Mutational analysis of a nanobody against a Veillonella DUF1659 protein

The target is a DUF1659 domain-containing protein from Veillonella, possibly a single domain of it. The site comprises a helix, the loop that follows it and the end of a neighbouring strand.

Target sequence: MADATVKEVVKIQIRLDLGDKKVKSINIGNVNPELGNADFEEVGQVMANLCAYPYKDVVRVETTTMTPQA

Starting binder, a 119-residue nanobody (VHH): EVQLVESGGGVVQPGGSLRLSCAASGFTISDYAMYWYRQAAGIERELIASINPGGSTHYVDSVKGRFTISRDNSENTMYLQMNSLRAEDTGLYYCATLIIGRGRGNMVWGQGTLVTVSS

Structure prediction before any mutation:
Amino acid sequence: MADATVKEVVKIQIRLDLGDKKVKSINIGNVNPELGNADFEEVGQVMANLCAYPYKDVVRVETTTMTPQA
Amino acid sequence: EVQLVESGGGVVQPGGSLRLSCAASGFTISDYAMYWYRQAAGIERELIASINPGGSTHYVDSVKGRFTISRDNSENTMYLQMNSLRAEDTGLYYCATLIIGRGRGNMVWGQGTLVTVSS
């Protein structure tokens, strides 16, 4: 436990409004885990601006893997 | 200061046409995705059409083939050409854009322009 290898993986899912209550999701893996929620919202807003769909929200998923030595 | 002003709404008969305009100030419309929303009585605003900086467009099924979004970058103005209008197209039409800044972005809305389709 004191010697466990810790790996953090942060993924985000940017959700865009397609109209008619439909949503498009863009998944981005391996993002910098030190970034905050406001940084990911800005990424989502930039992505929406490049697409023809309005930004809706962003989902942050954190996965922490603790691998025991030996 | 970012502003959007819609115009071109009015009363038309079914099967008629209207062209809405969305004049923008305080930003360059070719740098942002631009949207048209529609609000019928008792319903939340709904996206109906959009155009991105590259000129790619999206339409919801209920308007596809009848409505055309476009823009004139030299006039900093977006348009919605509405053909084959139906009674269900009646509503308040808004243009909108998302202005990107620190923290949450801000949707900027126009005041809306009323479209009434009636016999």

All structures and binding outcomes here are computed predictions, not measurements. Residues are numbered sequentially along each chain, not by an antibody scheme. Each step mutates the current lead, initially the starting binder.

Step 1. A33D+P53S alters CDR1 and CDR2. Binder Ala33 rests against target Asn49 and hydrogen-bonds to it through its backbone, while Pro53 grazes the same residue. As a result of the pair, predicted affinity decreases. The variant has no reliable pose. A carboxylate may be hard to accommodate at position 33, but the mutations are not separated.

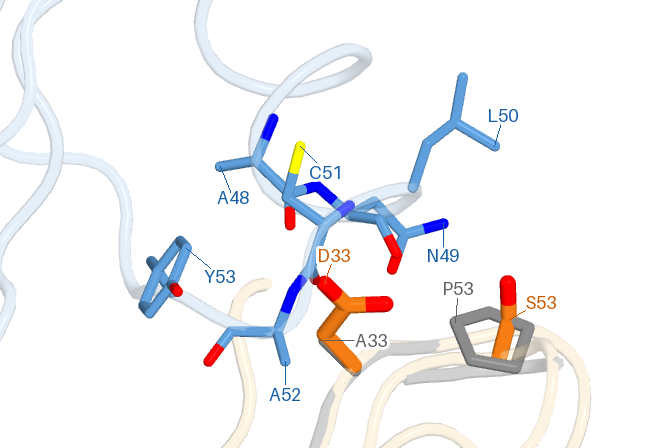
A33D+P53S laid onto the earlier design's pose near target Ala48 to Tyr53, with old side chains gray, new ones orange and target residues blue. In every panel, a dashed line is a polar contact in that particular model; some don't hold up in repeat predictions, and the text doesn't count them.

Step 2. G103H replaces a CDR3 glycine that lightly brushes target Ala38, Glu41 and Gln45. Swapping it in leaves the nanobody an about equally good binder in the prediction, and the lead stands. The His103 backbone bonds to target Gln45, and binder Arg102 gains a salt bridge with target Asp39, without evident benefit.

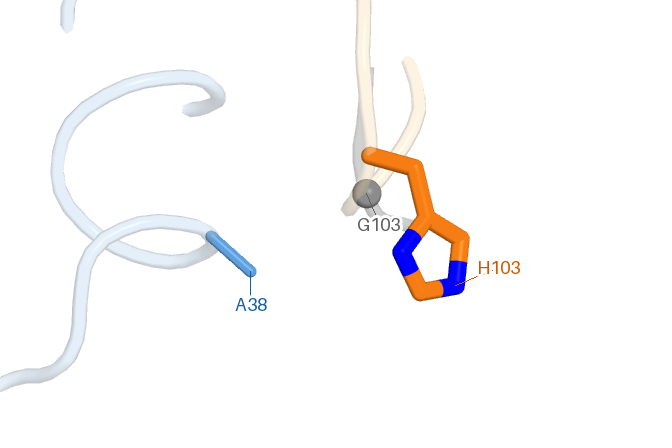
G103H beside target Ala38.

Step 3. L98Q changes a CDR3 leucine lying against target Gln45 and Tyr55. For the binder carrying it, predicted association is favored over the current lead, and L98Q is carried forward. Gln98 contacts target Pro54 and Tyr55 and hydrogen-bonds to the Tyr55 backbone, so its amide probably satisfies a polar group that leucine cannot. Binder His58 also trades its bond to the target Leu18 backbone for contacts with Cys51, Ala52 and Tyr53.

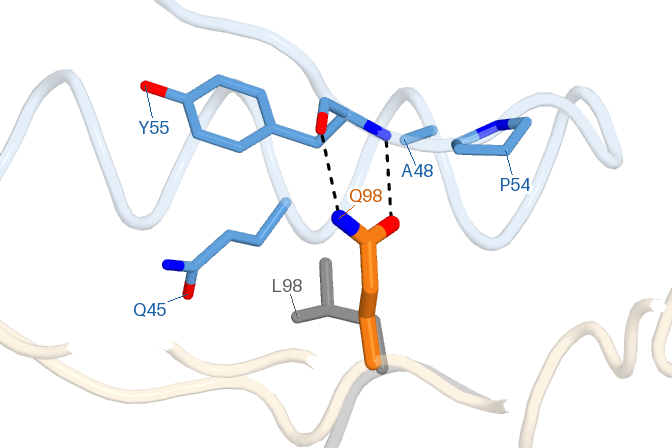
L98Q among target Gln45, Ala48, Pro54 and Tyr55.

Step 4. In Y35F+I51V, binder Tyr35 covers target Ala52 to Pro54 and bonds to the Tyr53 backbone, whereas binder Ile51 scarcely reaches Ala52. As a result of these mutations, computed affinity decreases. Phe35 still meets target Tyr53 and Pro54 but lacks the hydrogen bond, and Val51 remains marginal. The missing hydroxyl is a likely cause, although I51V may contribute.

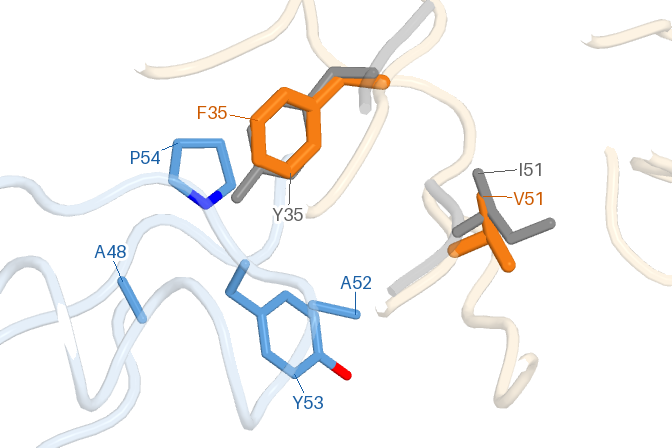
Y35F+I51V with target Ala48, Ala52, Tyr53 and Pro54.

Step 5. Y32H+I100N replaces binder Tyr32, at the fringe of target Asn49, and Ile100, which lies on target Gln45 and Val46. Swapping in both gives a far weaker predicted binder. His32 stays peripheral, Asn100 only skims Gln45, and CDR3 loses its links from Gly101 to target Gln45 and from Arg102 to target Asp39. The nonpolar bulk of isoleucine may help seat this loop on the helix.

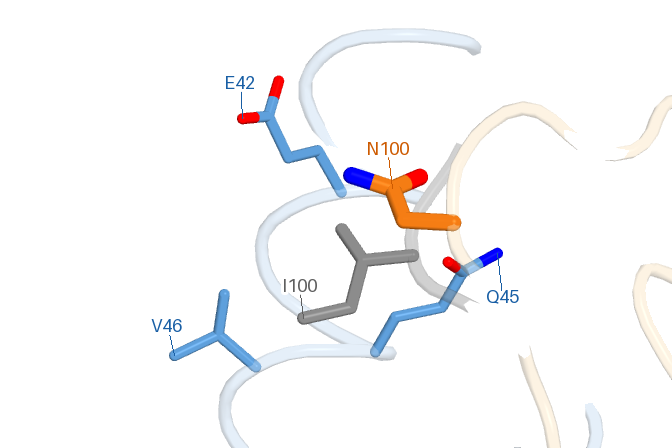
I100N facing target Glu42, Gln45 and Val46.

Step 6. A33L enlarges the CDR1 alanine that sits against target Asn49. For this binder, modelled association is strongly disfavored relative to the current lead. No dependable pose emerges. Together with step 1, this suggests that the space admits little more than a methyl group.

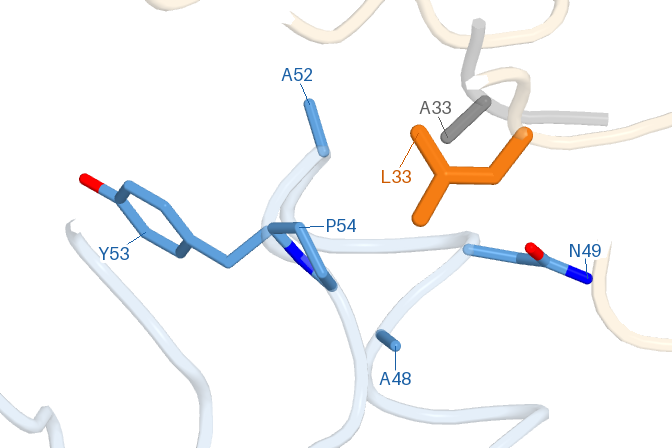
A33L near target Ala48, Asn49 and Ala52 to Pro54.

Step 7. S50M+Q98N changes binder Ser50, which touches target Ala52 and bonds to its backbone, and Gln98, which does likewise at target Tyr55. As a result, predicted affinity falls sharply. The complex cannot be placed with confidence. Methionine adds bulk and removes a hydroxyl, and asparagine shortens the amide's reach, so either could break a bond to the target loop.

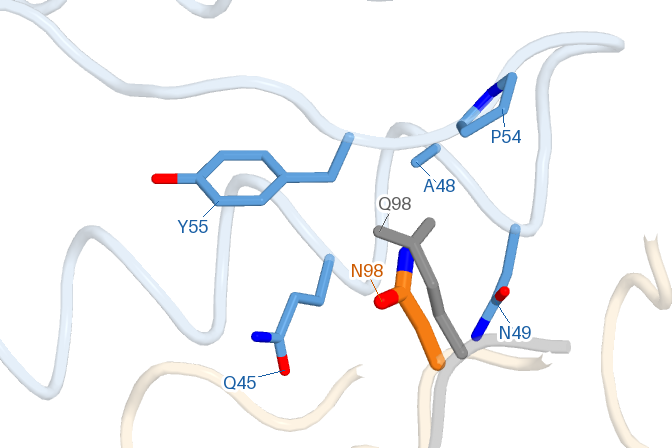
Q98N with target Gln45, Asn49, Pro54 and Tyr55.

Step 8. Y32R+Y35R exchanges both CDR1 tyrosines, the first just reaching target Asn49 and the second lying across target Ala52 to Pro54. Swapping in the arginines is expected to leave a much weaker binder. The new contacts are uncertain, but a flexible, charged chain seems a poor substitute for the ring and hydroxyl at position 35. The share due to Y32R is unknown.

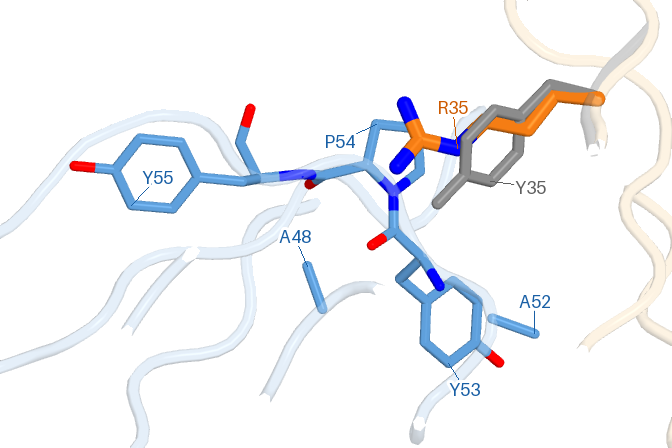
Y35R laid onto the earlier design's pose, with target Ala48 and Ala52 to Tyr55.

Step 9. Q98I replaces the glutamine that contacts target Pro54 and bonds to the Tyr55 backbone. For the binder carrying it, computed association is heavily disfavored relative to the current lead. There is no well-defined pose. Isoleucine has no side-chain hydrogen-bonding group, and its branch near the backbone may also fit poorly.

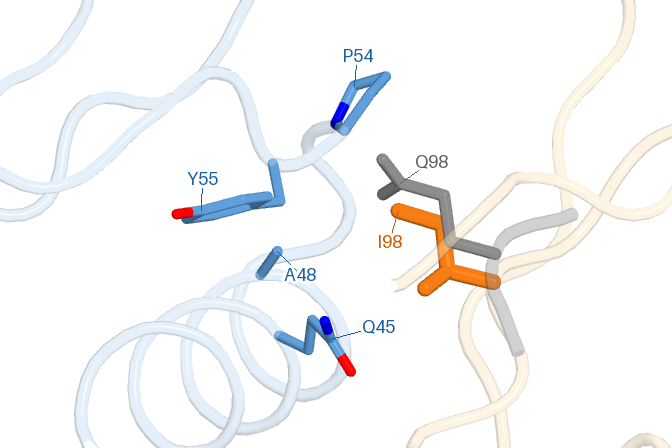
Q98I beside target Gln45, Ala48, Pro54 and Tyr55.

Step 10. Q98V puts a smaller branched residue in place of the same glutamine, opposite target Pro54 and Tyr55. As a result, predicted affinity drops steeply, again without a reliable pose. Taken together, the variants at position 98 suggest that both length and a polar tip matter.

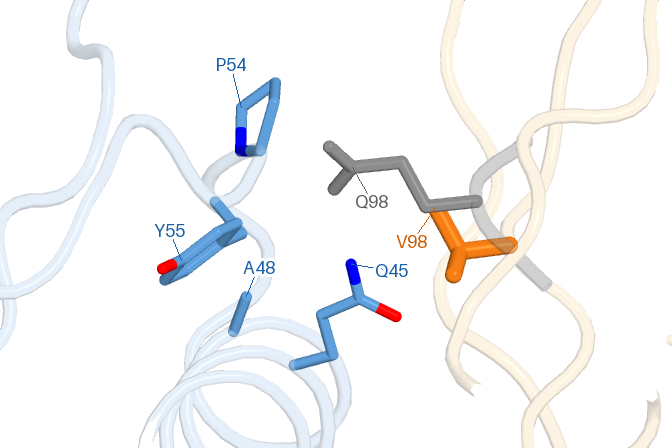
Q98V beside target Gln45, Ala48, Pro54 and Tyr55.

Step 11. Y32H+P53A alters neighbours of target Asn49, which binder Tyr32 grazes and Pro53 now presses against. Swapping in the pair leaves a weaker predicted binder. His32 remains marginal, Ala53 makes no lasting contact, and the binder Asp31 backbone loses its bond to Asn49. Proline may supply both packing and loop rigidity, though its effect is not isolated here.

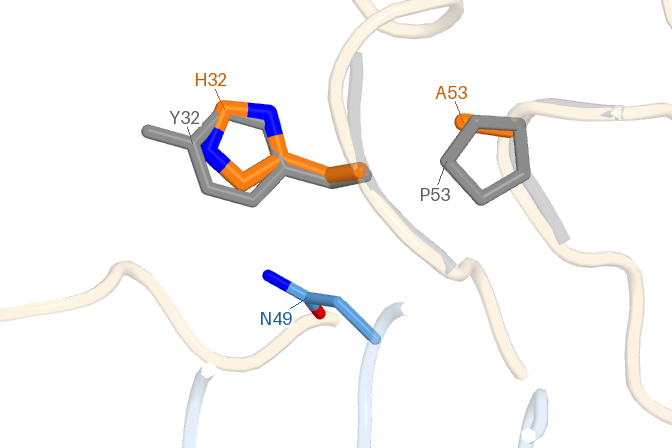
Y32H+P53A around target Asn49.

Step 12. G101R+N106S changes CDR3 at Gly101, whose backbone bonds to target Gln45, and Asn106, which has no persistent partner. For this binder, modelled association is on par with the current lead, which is retained. Arg101 keeps the backbone bond and Ser106 stays out of contact, suggesting that neither side chain matters much.

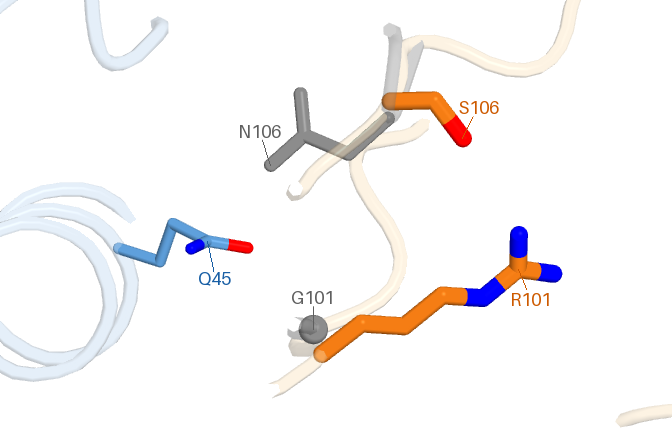
G101R+N106S with target Gln45.

Step 13. P53L alone replaces the CDR2 proline resting on target Asn49. As a result, computed affinity decreases. Leu53 still meets Asn49, but binder His58 loses its contacts with target Cys51 and Ala52, and binder Arg102 its salt bridge with target Asp39. Proline probably helps shape CDR2, consistent with the serine and alanine variants.

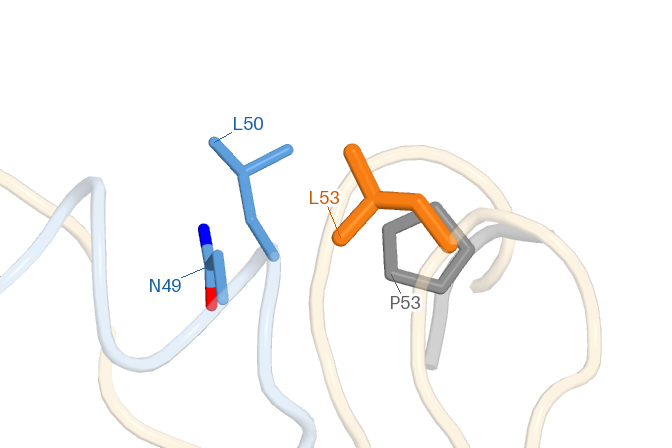
P53L next to target Asn49 and Leu50.

Step 14. D31E+S56I modifies binder Asp31, whose backbone bonds to target Asn49, and Ser56, which hardly reaches target Ala52. Swapping in both yields a stronger predicted binder, which becomes the current lead. Glu31 keeps the bond, Ile56 brushes target Leu50 and Ala52, and binder Asn52 gains a bond to the Asn49 backbone. CDR2 may sit more snugly, but these small changes single out neither mutation.

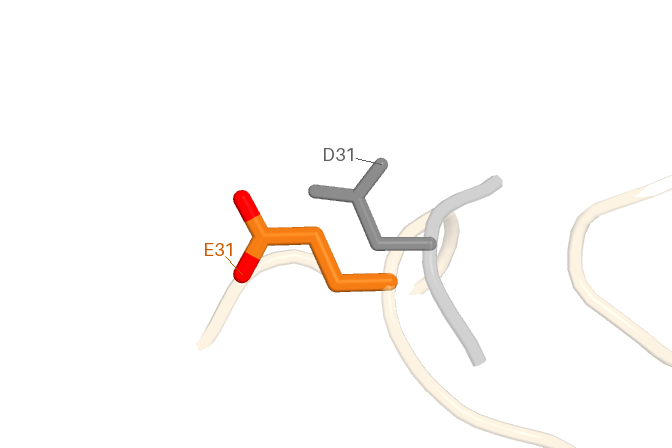
D31E, with no target residue close enough to be drawn.

Step 15. Y32Q+H58F replaces binder Tyr32, loosely adjoining target Gln45 and Asn49, and His58, which lies against target Ala52 and Tyr53 and hydrogen-bonds to Tyr53 and the Cys51 backbone. For this binder, predicted association is strongly disfavored relative to the current lead. Phe58 touches target Leu18 and Tyr53 without hydrogen bonds, Gln32 stays peripheral, and binder Glu31 and Asn52 lose their bonds to Asn49. Losing the imidazole nitrogens plausibly loosens this polar network, although Y32Q may play a part.

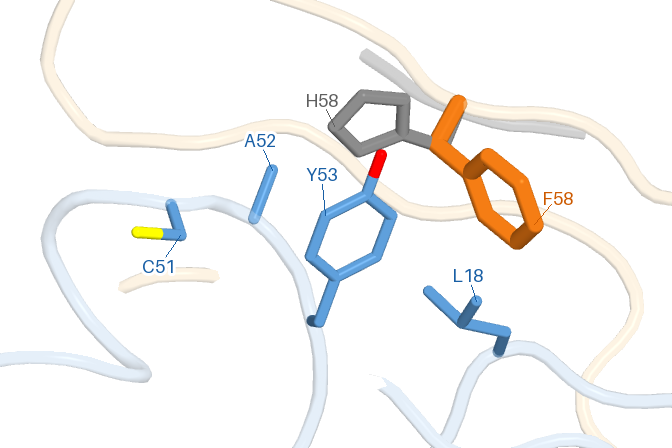
H58F among target Leu18, Cys51, Ala52 and Tyr53.

Step 16. G101L+G105N replaces CDR3 glycines that have no stable target contact in the current lead. As a result, predicted affinity increases, and both mutations are carried forward. Asn105 hydrogen-bonds with target Glu41 through side-chain and backbone groups and leans on target Tyr55, while Leu101 remains unengaged. The new contacts point to Asn105 as an anchor, though removing either glycine could also stiffen the loop.

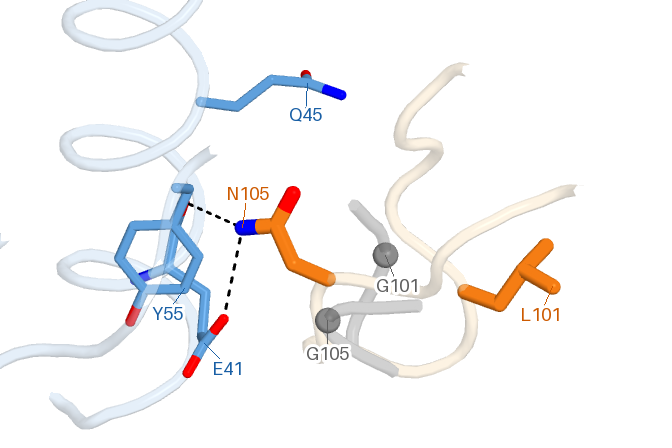
G101L+G105N with target Glu41, Gln45 and Tyr55.

Step 17. I56E+I100E replaces binder Ile56, now settled on target Ala52, and Ile100, which lies along target Glu42 and Gln45. Swapping in the glutamates leaves a far weaker predicted binder. Glu56 only grazes Ala52, Glu100 trades packing for a backbone bond to Gln45, and the binder Asn105 backbone releases target Glu41. Contacts regained by binder Glu31, Ala33 and Ser50 do not compensate. Lost nonpolar contact and repulsion from target Glu41 and Glu42 are plausible causes.

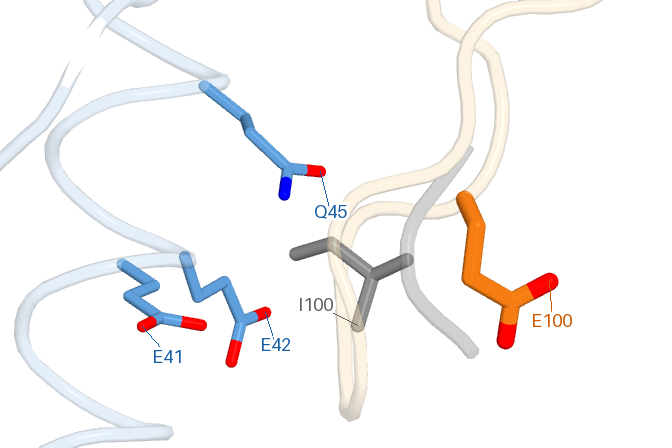
I100E opposite target Glu41, Glu42 and Gln45.

The best design is that of step 16, carrying D31E+S56I+L98Q+G101L+G105N. It is predicted to bind far better than the starting binder, with moderate confidence in the modelled interface.

Final sequence: EVQLVESGGGVVQPGGSLRLSCAASGFTISEYAMYWYRQAAGIERELIASINPGGITHYVDSVKGRFTISRDNSENTMYLQMNSLRAEDTGLYYCATQIILRGRNNMVWGQGTLVTVSS

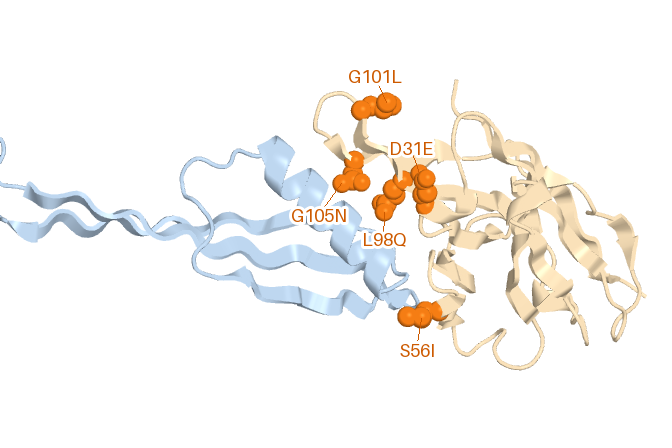
The whole final complex, with the target pale blue, the binder pale orange and side chains that differ from the start as orange spheres.

The predictions favor a binder that hydrogen-bonds to the target backbone from Asn49 to Tyr55 while packing closely against it. Binder Tyr35, Ser50, Asn52, His58 and Gln98 fill this role with hydroxyl, amide and imidazole groups. The evidence is clearest for glutamine at 98, and single mutations also support a small alanine at 33 and proline at 53. Paired mutations suggest isoleucine at 100 against the helix, isoleucine at 56 near target Ala52, and asparagine at 105 facing target Glu41. Binder position 101 appears tolerant, as does 103.

The predictions disfavor bulk at binder position 33, shorter or nonpolar residues at 98, and loss of the proline at 53. With less certainty, because the mutations come in pairs, they also disfavor replacing the hydrogen-bonding side chains at 35, 50 and 58, and placing an acid at 56 or a polar or acidic residue at 100.